Student: A tyrosine sits among the lysines, glutamate and leucine of one helix at this site. What protein does it belong to?

Tutor: A bacterial CRM domain-containing protein, possibly just one domain of it. A computed interface score stands behind every binding effect here, and the structures too are predicted rather than measured.

Student: Then these are the starting sequences, each numbered sequentially rather than by an antibody scheme.

Target: MTQLKGFQRKYLRELAHSLKPVVSIGQKGITDAVIRTIDEALDTHELIKLKLLAFKEKDQKKEIIERIEVENKCEVAGTIGHTAILFRQHQDPEKRKITLP

Nanobody binder: EVQLVESGGGLVQPGGSLRLSCAASGYTSSLLSIGWYRQAPGKGREFVAAIFQNGALFYADSVKGRFTISRDNSKNTVYLQMNSLRAEDTAVYYCAAFVADYNYRRYWGQGTQVTVSS

This is the structural model for those sequences.
Amino acid sequence: MTQLKGFQRKYLRELAHSLKPVVSIGQKGITDAVIRTIDEALDTHELIKLKLLAFKEKDQKKEIIERIEVENKCEVAGTIGHTAILFRQHQDPEKRKITLP
Amino acid sequence: EVQLVESGGGLVQPGGSLRLSCAASGYTSSLLSIGWYRQAPGKGREFVAAIFQNGALFYADSVKGRFTISRDNSKNTVYLQMNSLRAEDTAVYYCAAFVADYNYRRYWGQGTQVTVSS
Repeated sequence: MTQLKGFQRKYLRELAHSLKPVVSIGQKGITDAVIRTIDEALDTHELIKLKLLAFKEKDQKKEIIERIEVENKCEVAGTIGHTAILFRQHQDPEKRKITLP
Repeated sequence: EVQLVESGGGLVQPGGSLRLSCAASGYTSSLLSIGWYRQAPGKGREFVAAIFQNGALFYADSVKGRFTISRDNSKNTVYLQMNSLRAEDTAVYYCAAFVADYNYRRYWGQGTQVTVSS
């Protein structure tokens, strides 16, 4: 997977602006159930929003996001307040919904 | 259901100009963006340009400086002014719109052919 360029991240952030979060990461953090939910959402939508309300410190949010990137093999397009925007392009070109600029 | 009606395609000589139009209707949520994609024979669909509700503009590198996207605020109509056309711009051009909803749905027009040939 090619690393996203800055203008591509901006494009994805603009697309994601009105999306509602598909999952909130609670006090239990990243569980197997959370990872599966994120994986299914990325397969369906390619671009999703997560809510990270249970984590007050910047370093904790960064660590959780980095773990999600590894576990779900996705990229972060950005963070806004308590939300993270994730992108994973579908492997099948026929199923792709988002074409990057 | 969102409907997109494209017009303005045709045959043009290299160096010429065309203006494409896309009128959007039938949506119940606000349109997030309207844009243009193109597909040449045997190739995948390629991003061309988009304009977002907040005015943000995006262009593919291959068309920067030659193509201009604009919007008629009164009618949810988006235009693509294509100048200095080249043979490699030959493709079916599709209008596409994203609607601001949870499902993140994208709607496509039927496409309009642009052919750049001597």

What does the binder edit N103H do in CDR3?

Tutor: Predicted binding is unchanged. Asn103 only grazes the target's His45, whereas histidine packs against it and forms a hydrogen bond. The binder's Tyr104 meanwhile trades target Leu19 for Lys97. With no net gain, the starting design remains the parent sequence.

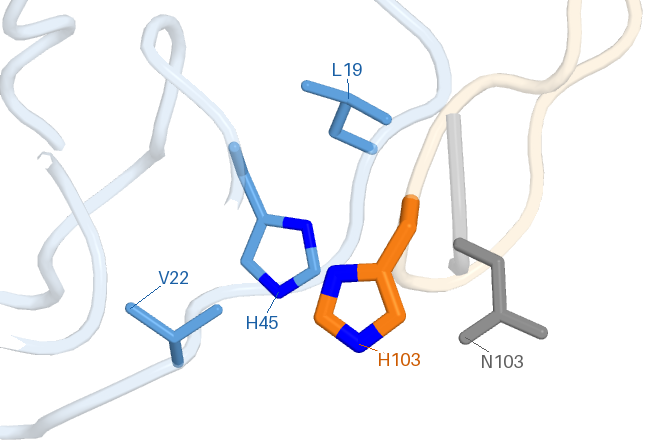
N103H near target Leu19, Val22 and His45, with the old side chain gray, the new one orange and target residues blue. The close-ups each come from a single predicted structure, whose polar contacts are dashed; only those that persist from model to model count as bonds in the text.

Student: And Y104I, next door?

Tutor: The score is about level, so the parent sequence stays. Tyrosine lies against the target's Leu15, Leu19 and Ile98. Isoleucine keeps the leucines and gives up Ile98, suggesting that a smaller hydrophobic side chain suffices.

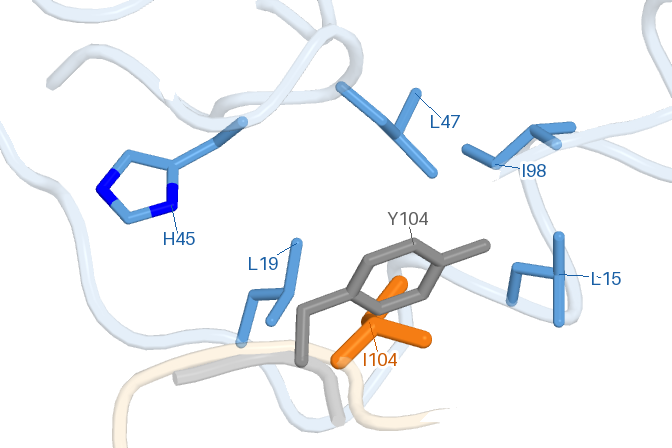
Y104I with target Leu15, Leu19, His45, Leu47 and Ile98.

Student: What about F52R in CDR2?

Tutor: Predicted binding is greatly reduced, and the edit is dropped. Phe52 covers Tyr11, Glu14 and Leu15 on the target helix; with arginine, the binder cannot be placed reliably. Despite the nearby glutamate, this largely nonpolar patch probably suits a ring better than a charge.

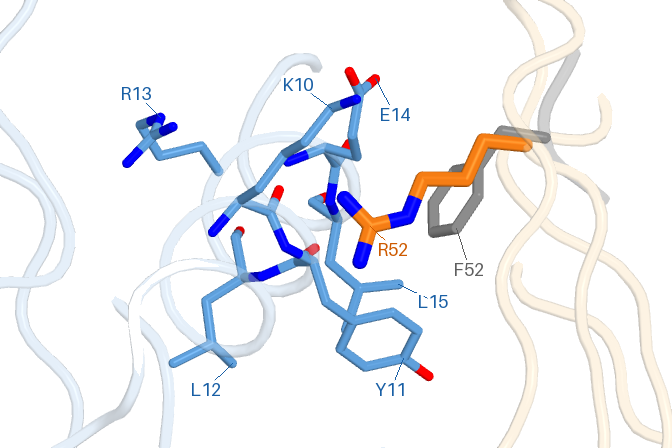
F52R, laid onto the earlier pose, beside target Tyr11, Glu14 and Leu15.

Student: How does F98H fare in CDR3?

Tutor: It is superior by the score and enters the parent sequence. Both rings rest on target Leu15, so the gain may arise elsewhere. The binder's Asp61 forms a salt bridge with target Lys5, and its Tyr102 gains packing on Leu19 and a hydrogen bond to the Lys20 backbone. In exchange, binder Tyr37 loses its hydrogen bond to Tyr11, and binder Arg106 its packing on Lys97.

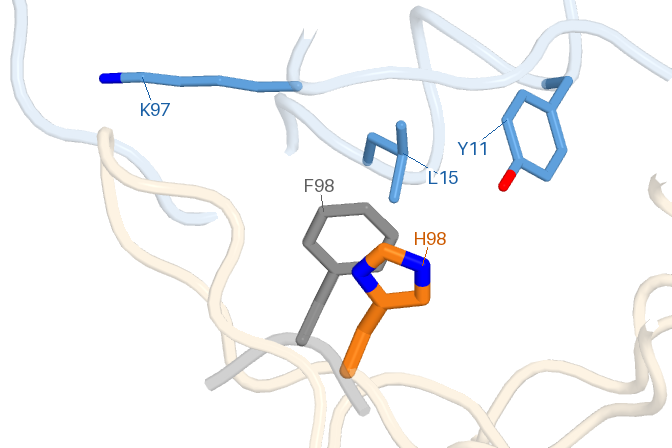
F98H with target Tyr11, Leu15 and Lys97.

Student: What happens with F52Y?

Tutor: Predicted binding is sharply reduced, and Phe52 stays. Tyrosine adds only a hydroxyl, yet the phenylalanine's fit against target Tyr11, Glu14 and Leu15 gives way to an uncertain pose. Taken with arginine, this suggests little tolerance for extra length or polarity.

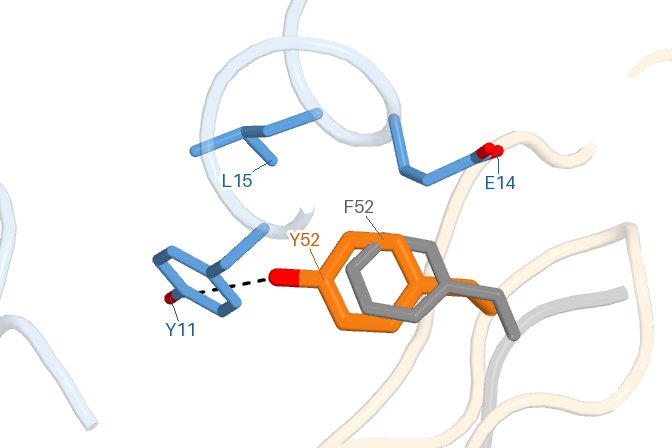
F52Y with target Tyr11, Glu14 and Leu15.

Student: And Y102H in CDR3?

Tutor: It is far inferior by the score and is discarded. In this parent sequence, Tyr102 packs against the target's Leu19, Val22, His45 and Ile48. It also hydrogen-bonds to the backbone of Lys20 and Lys49, and through its own backbone to His45. Histidine yields no dependable pose, perhaps because the shorter ring cannot sustain this particular loop arrangement.

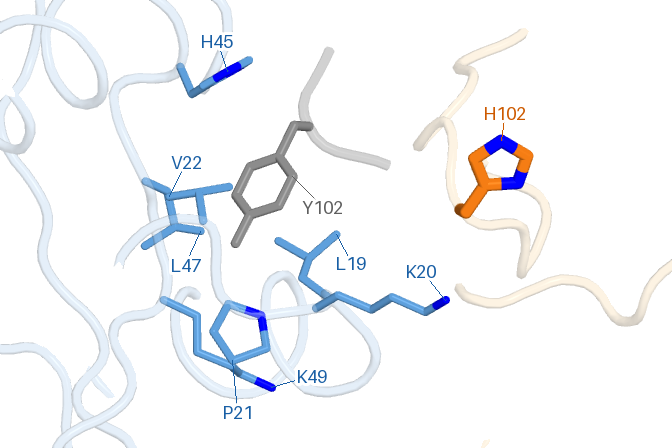
Y102H, laid onto the earlier pose, near target Leu19, Lys20, Val22, His45 and Lys49.

Student: What does F58E do in CDR2?

Tutor: It greatly reduces predicted binding, so it is not kept. Phe58 spans the target's Lys10, Tyr11 and Glu14, while the glutamate variant has no trustworthy placement. Losing a broad nonpolar face and bringing an acid toward Glu14 could both hurt.

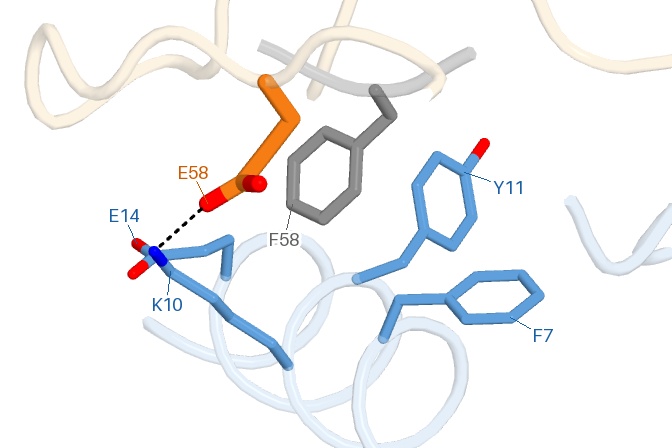
F58E with target Phe7, Lys10, Tyr11 and Glu14.

Student: What of Y104I, now that the binder has His98?

Tutor: Predicted binding is greatly improved, and this becomes the parent sequence. Here tyrosine lies against target Leu19, Leu47 and Ile98 and hydrogen-bonds to the Leu47 backbone; isoleucine settles on Leu15 and Leu19. The binder's His98 gains a hydrogen bond to the Lys97 backbone, its Phe47 reaches Leu100, and its Asn103 meets His45. The recently gained contacts of binder Asp61 and Tyr102 disappear.

Since this edit was neutral beside Phe98, the two positions seem coupled: the smaller isoleucine may let His98 find its backbone partner.

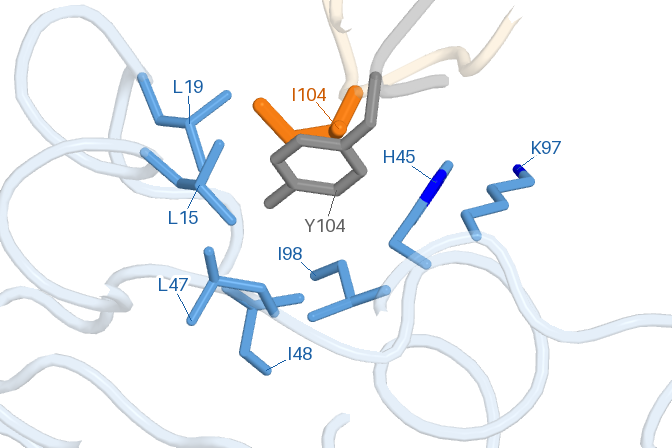
Y104I with target Leu15, Leu19, Leu47, Lys97 and Ile98.

Student: And F58E on this parent sequence?

Tutor: By the score it is far inferior, so Phe58 remains. Glutamate forms a salt bridge with target Lys10, but loses the ring's contact with Tyr11 and sits near the like charge of Glu14. Binder Asn54 also loses its hydrogen bond to Glu14. The salt bridge and new contacts elsewhere apparently cannot make up for that.

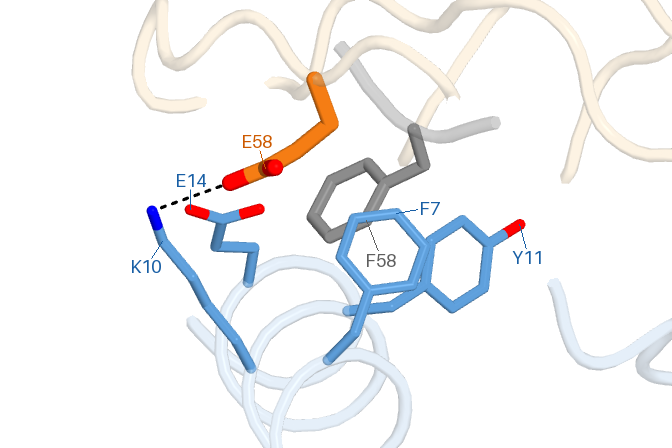
F58E beside target Phe7, Lys10, Tyr11 and Glu14.

Student: How about R106D in CDR3?

Tutor: Predicted binding is reduced, and arginine stays. Arg106 follows the target's C-terminal loop, hydrogen-bonding to the Arg96 and Lys97 backbone and to Thr99, and packing on Lys97 and Ile98. Aspartate keeps Ile98, Thr99 and a backbone link to Lys97, but loses Arg96 and the Lys97 packing. Binder His98 also turns from Lys97 to Tyr11. Arginine's reach and hydrogen-bond donors seem to matter more than matching the loop's positive charge.

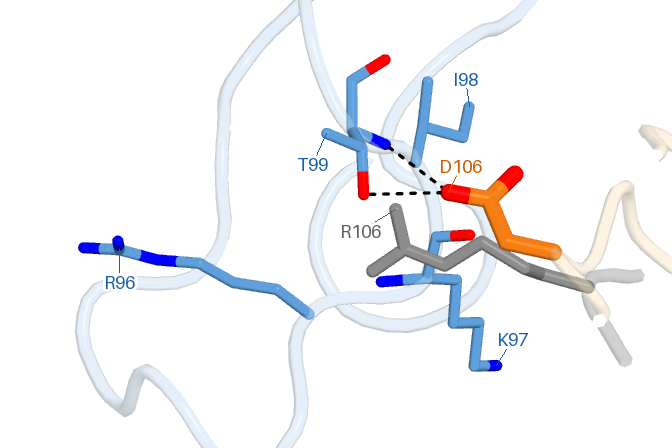
R106D with target Arg96, Lys97, Ile98 and Thr99.

Student: What comes of Y102G/N103E?

Tutor: Predicted binding is improved, and both edits join the parent sequence. By now Tyr102 merely brushes target Leu19, so glycine, with no lasting contact, gives up little. Glu103 keeps asparagine's packing on target His45 and adds a hydrogen bond to it, plus a salt bridge with Lys97. That pairing is attractive, but glycine's flexibility could also help, and neither edit is tested alone.

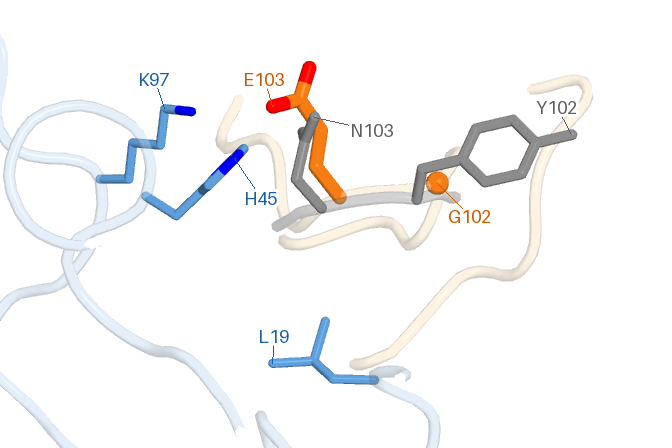
Y102G/N103E with target Leu19, His45 and Lys97.

Student: What does S29I do in CDR1?

Tutor: Predicted binding is heavily reduced, and the edit is set aside. Neither side chain holds a contact with the target. Yet binder His98 loses its bond to the Lys97 backbone, and binder Glu103 lets go of His45. The bulkier residue may disturb the loops indirectly.

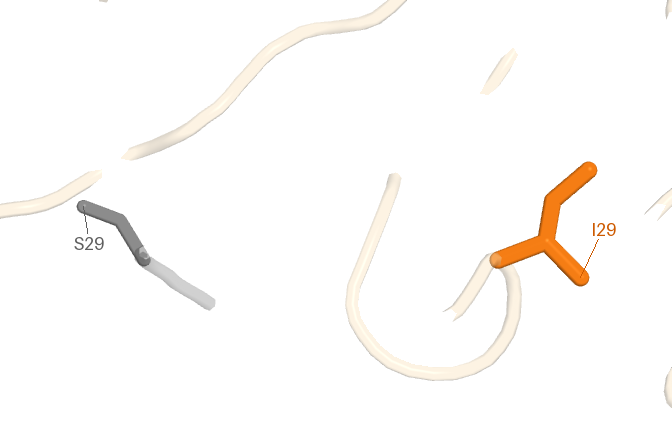
S29I, with the old binder laid onto the new pose and no target residue near enough to draw.

Student: And R105N in CDR3?

Tutor: It leaves predicted binding essentially unchanged and is not adopted. Arginine has no persistent target contact and asparagine only skims Lys97, so this side chain seems to contribute little.

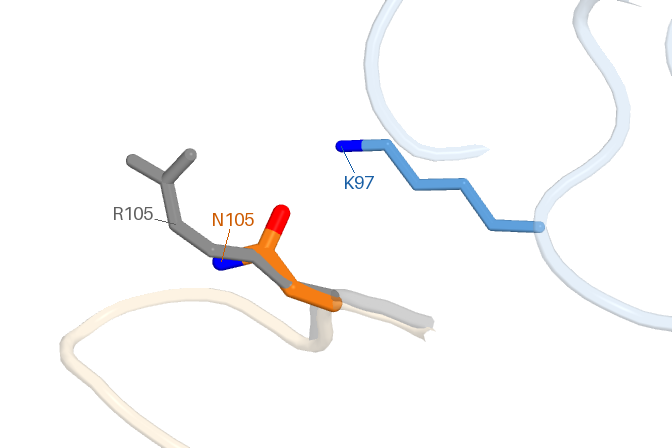
R105N with target Lys97.

Student: How does S33N fare in CDR1?

Tutor: It is much inferior by the score, so serine stays. Both residues just graze target Leu15, and binder Ile104 even gains contact with Leu47. The contacts do not explain the drop.

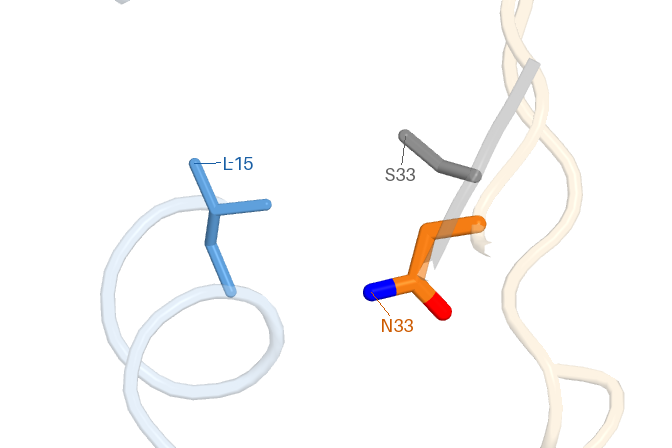
S33N with target Leu15.

Student: What about its neighbor, L32I?

Tutor: Predicted binding is about the same, and the parent sequence stands. Leucine lightly touches the target's Leu15 and Ser18; isoleucine sits more firmly on Leu15, to no evident benefit.

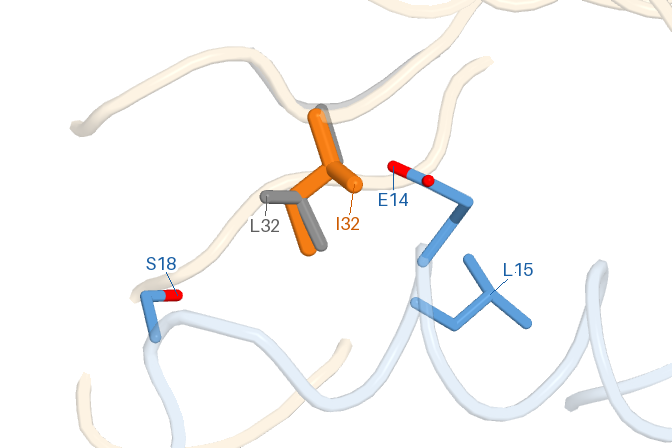
L32I with target Glu14, Leu15 and Ser18.

Student: And S33N/N54S, across CDR1 and CDR2?

Tutor: The pair greatly reduces predicted binding and is dropped. Ser54 preserves asparagine's hydrogen bond to target Glu14, while Asn33 loses serine's faint touch on Leu15. Binder His98 and Glu103 lose their hydrogen bond and salt bridge, respectively, to Lys97. S33N alone is enough for a large drop, so N54S cannot be judged here.

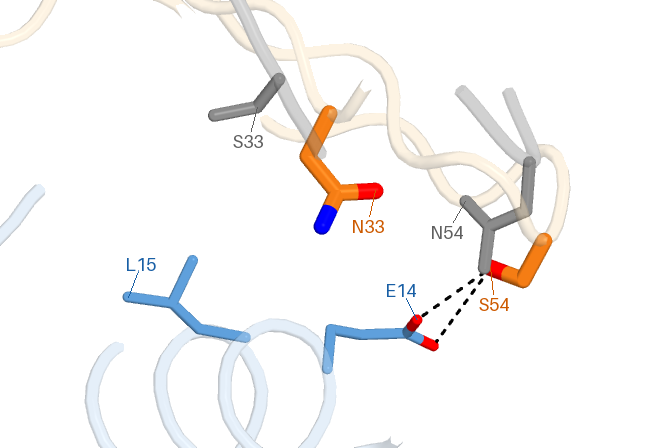
S33N/N54S with target Glu14 and Leu15.

Student: What does I104L/R106Q do?

Tutor: It is inferior by the score, and neither edit is kept. Leu104 retains target Leu15 but swaps Leu19 for Ile98. Gln106 bonds to Thr99 but lacks arginine's hold on Arg96, Lys97 and Ile98. Binder His98 again loses the Lys97 backbone. This resembles R106D, although either edit could be responsible.

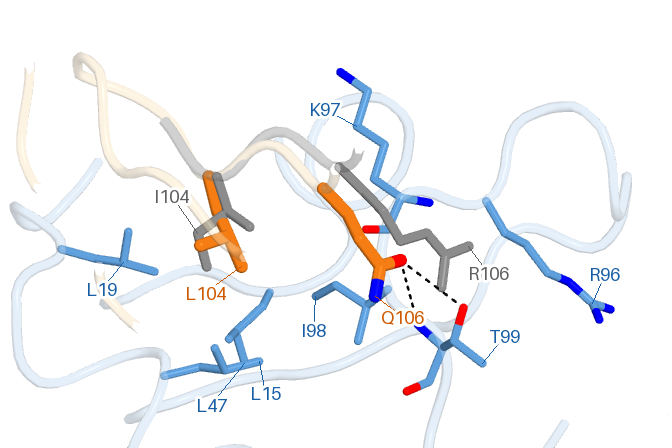
I104L/R106Q with target Leu15, Leu19, Arg96, Lys97, Ile98 and Thr99.

Student: Which design is best overall?

Tutor: The one carrying F98H/Y102G/N103E/Y104I, all in CDR3. Its predicted binding is greatly improved over the start, and its interface is modelled with confidence.

Final sequence: EVQLVESGGGLVQPGGSLRLSCAASGYTSSLLSIGWYRQAPGKGREFVAAIFQNGALFYADSVKGRFTISRDNSKNTVYLQMNSLRAEDTAVYYCAAHVADGEIRRYWGQGTQVTVSS

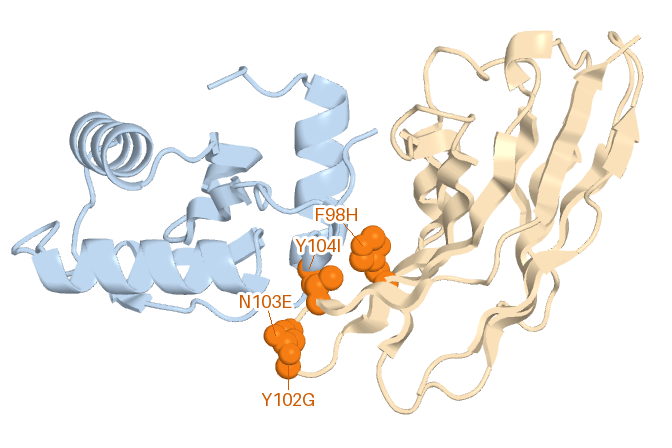
The final complex, with the target pale blue, the binder pale orange and side chains that differ from the start as orange spheres.

Student: So what does this target want from a binder?

Tutor: The predictions favor nonpolar cover for the helix bearing Tyr11 and Leu15. Phenylalanines at binder positions 52 and 58 supply it, and Asn54 hydrogen-bonds to target Glu14. In the framework, Phe47 meets the target's Tyr11, Leu100 and Pro101, and Tyr37 rests on Thr99.

In CDR3, they favor histidine at 98 together with isoleucine at 104: a ring that can hydrogen-bond to the target's Lys97 backbone, and a compact hydrophobic group on Leu15 and Leu19. Glutamate at 103, accompanied by glycine at 102, links target His45 and Lys97. At 106, a long arginine suits the backbone of the target's C-terminal loop.

They disfavor arginine or tyrosine at binder position 52, glutamate at 58, aspartate at 106, and histidine at 102 while the tyrosine there is heavily engaged. They also favor keeping the small serines at 29 and 33, where the larger replacements are costly despite little or no contact with the target.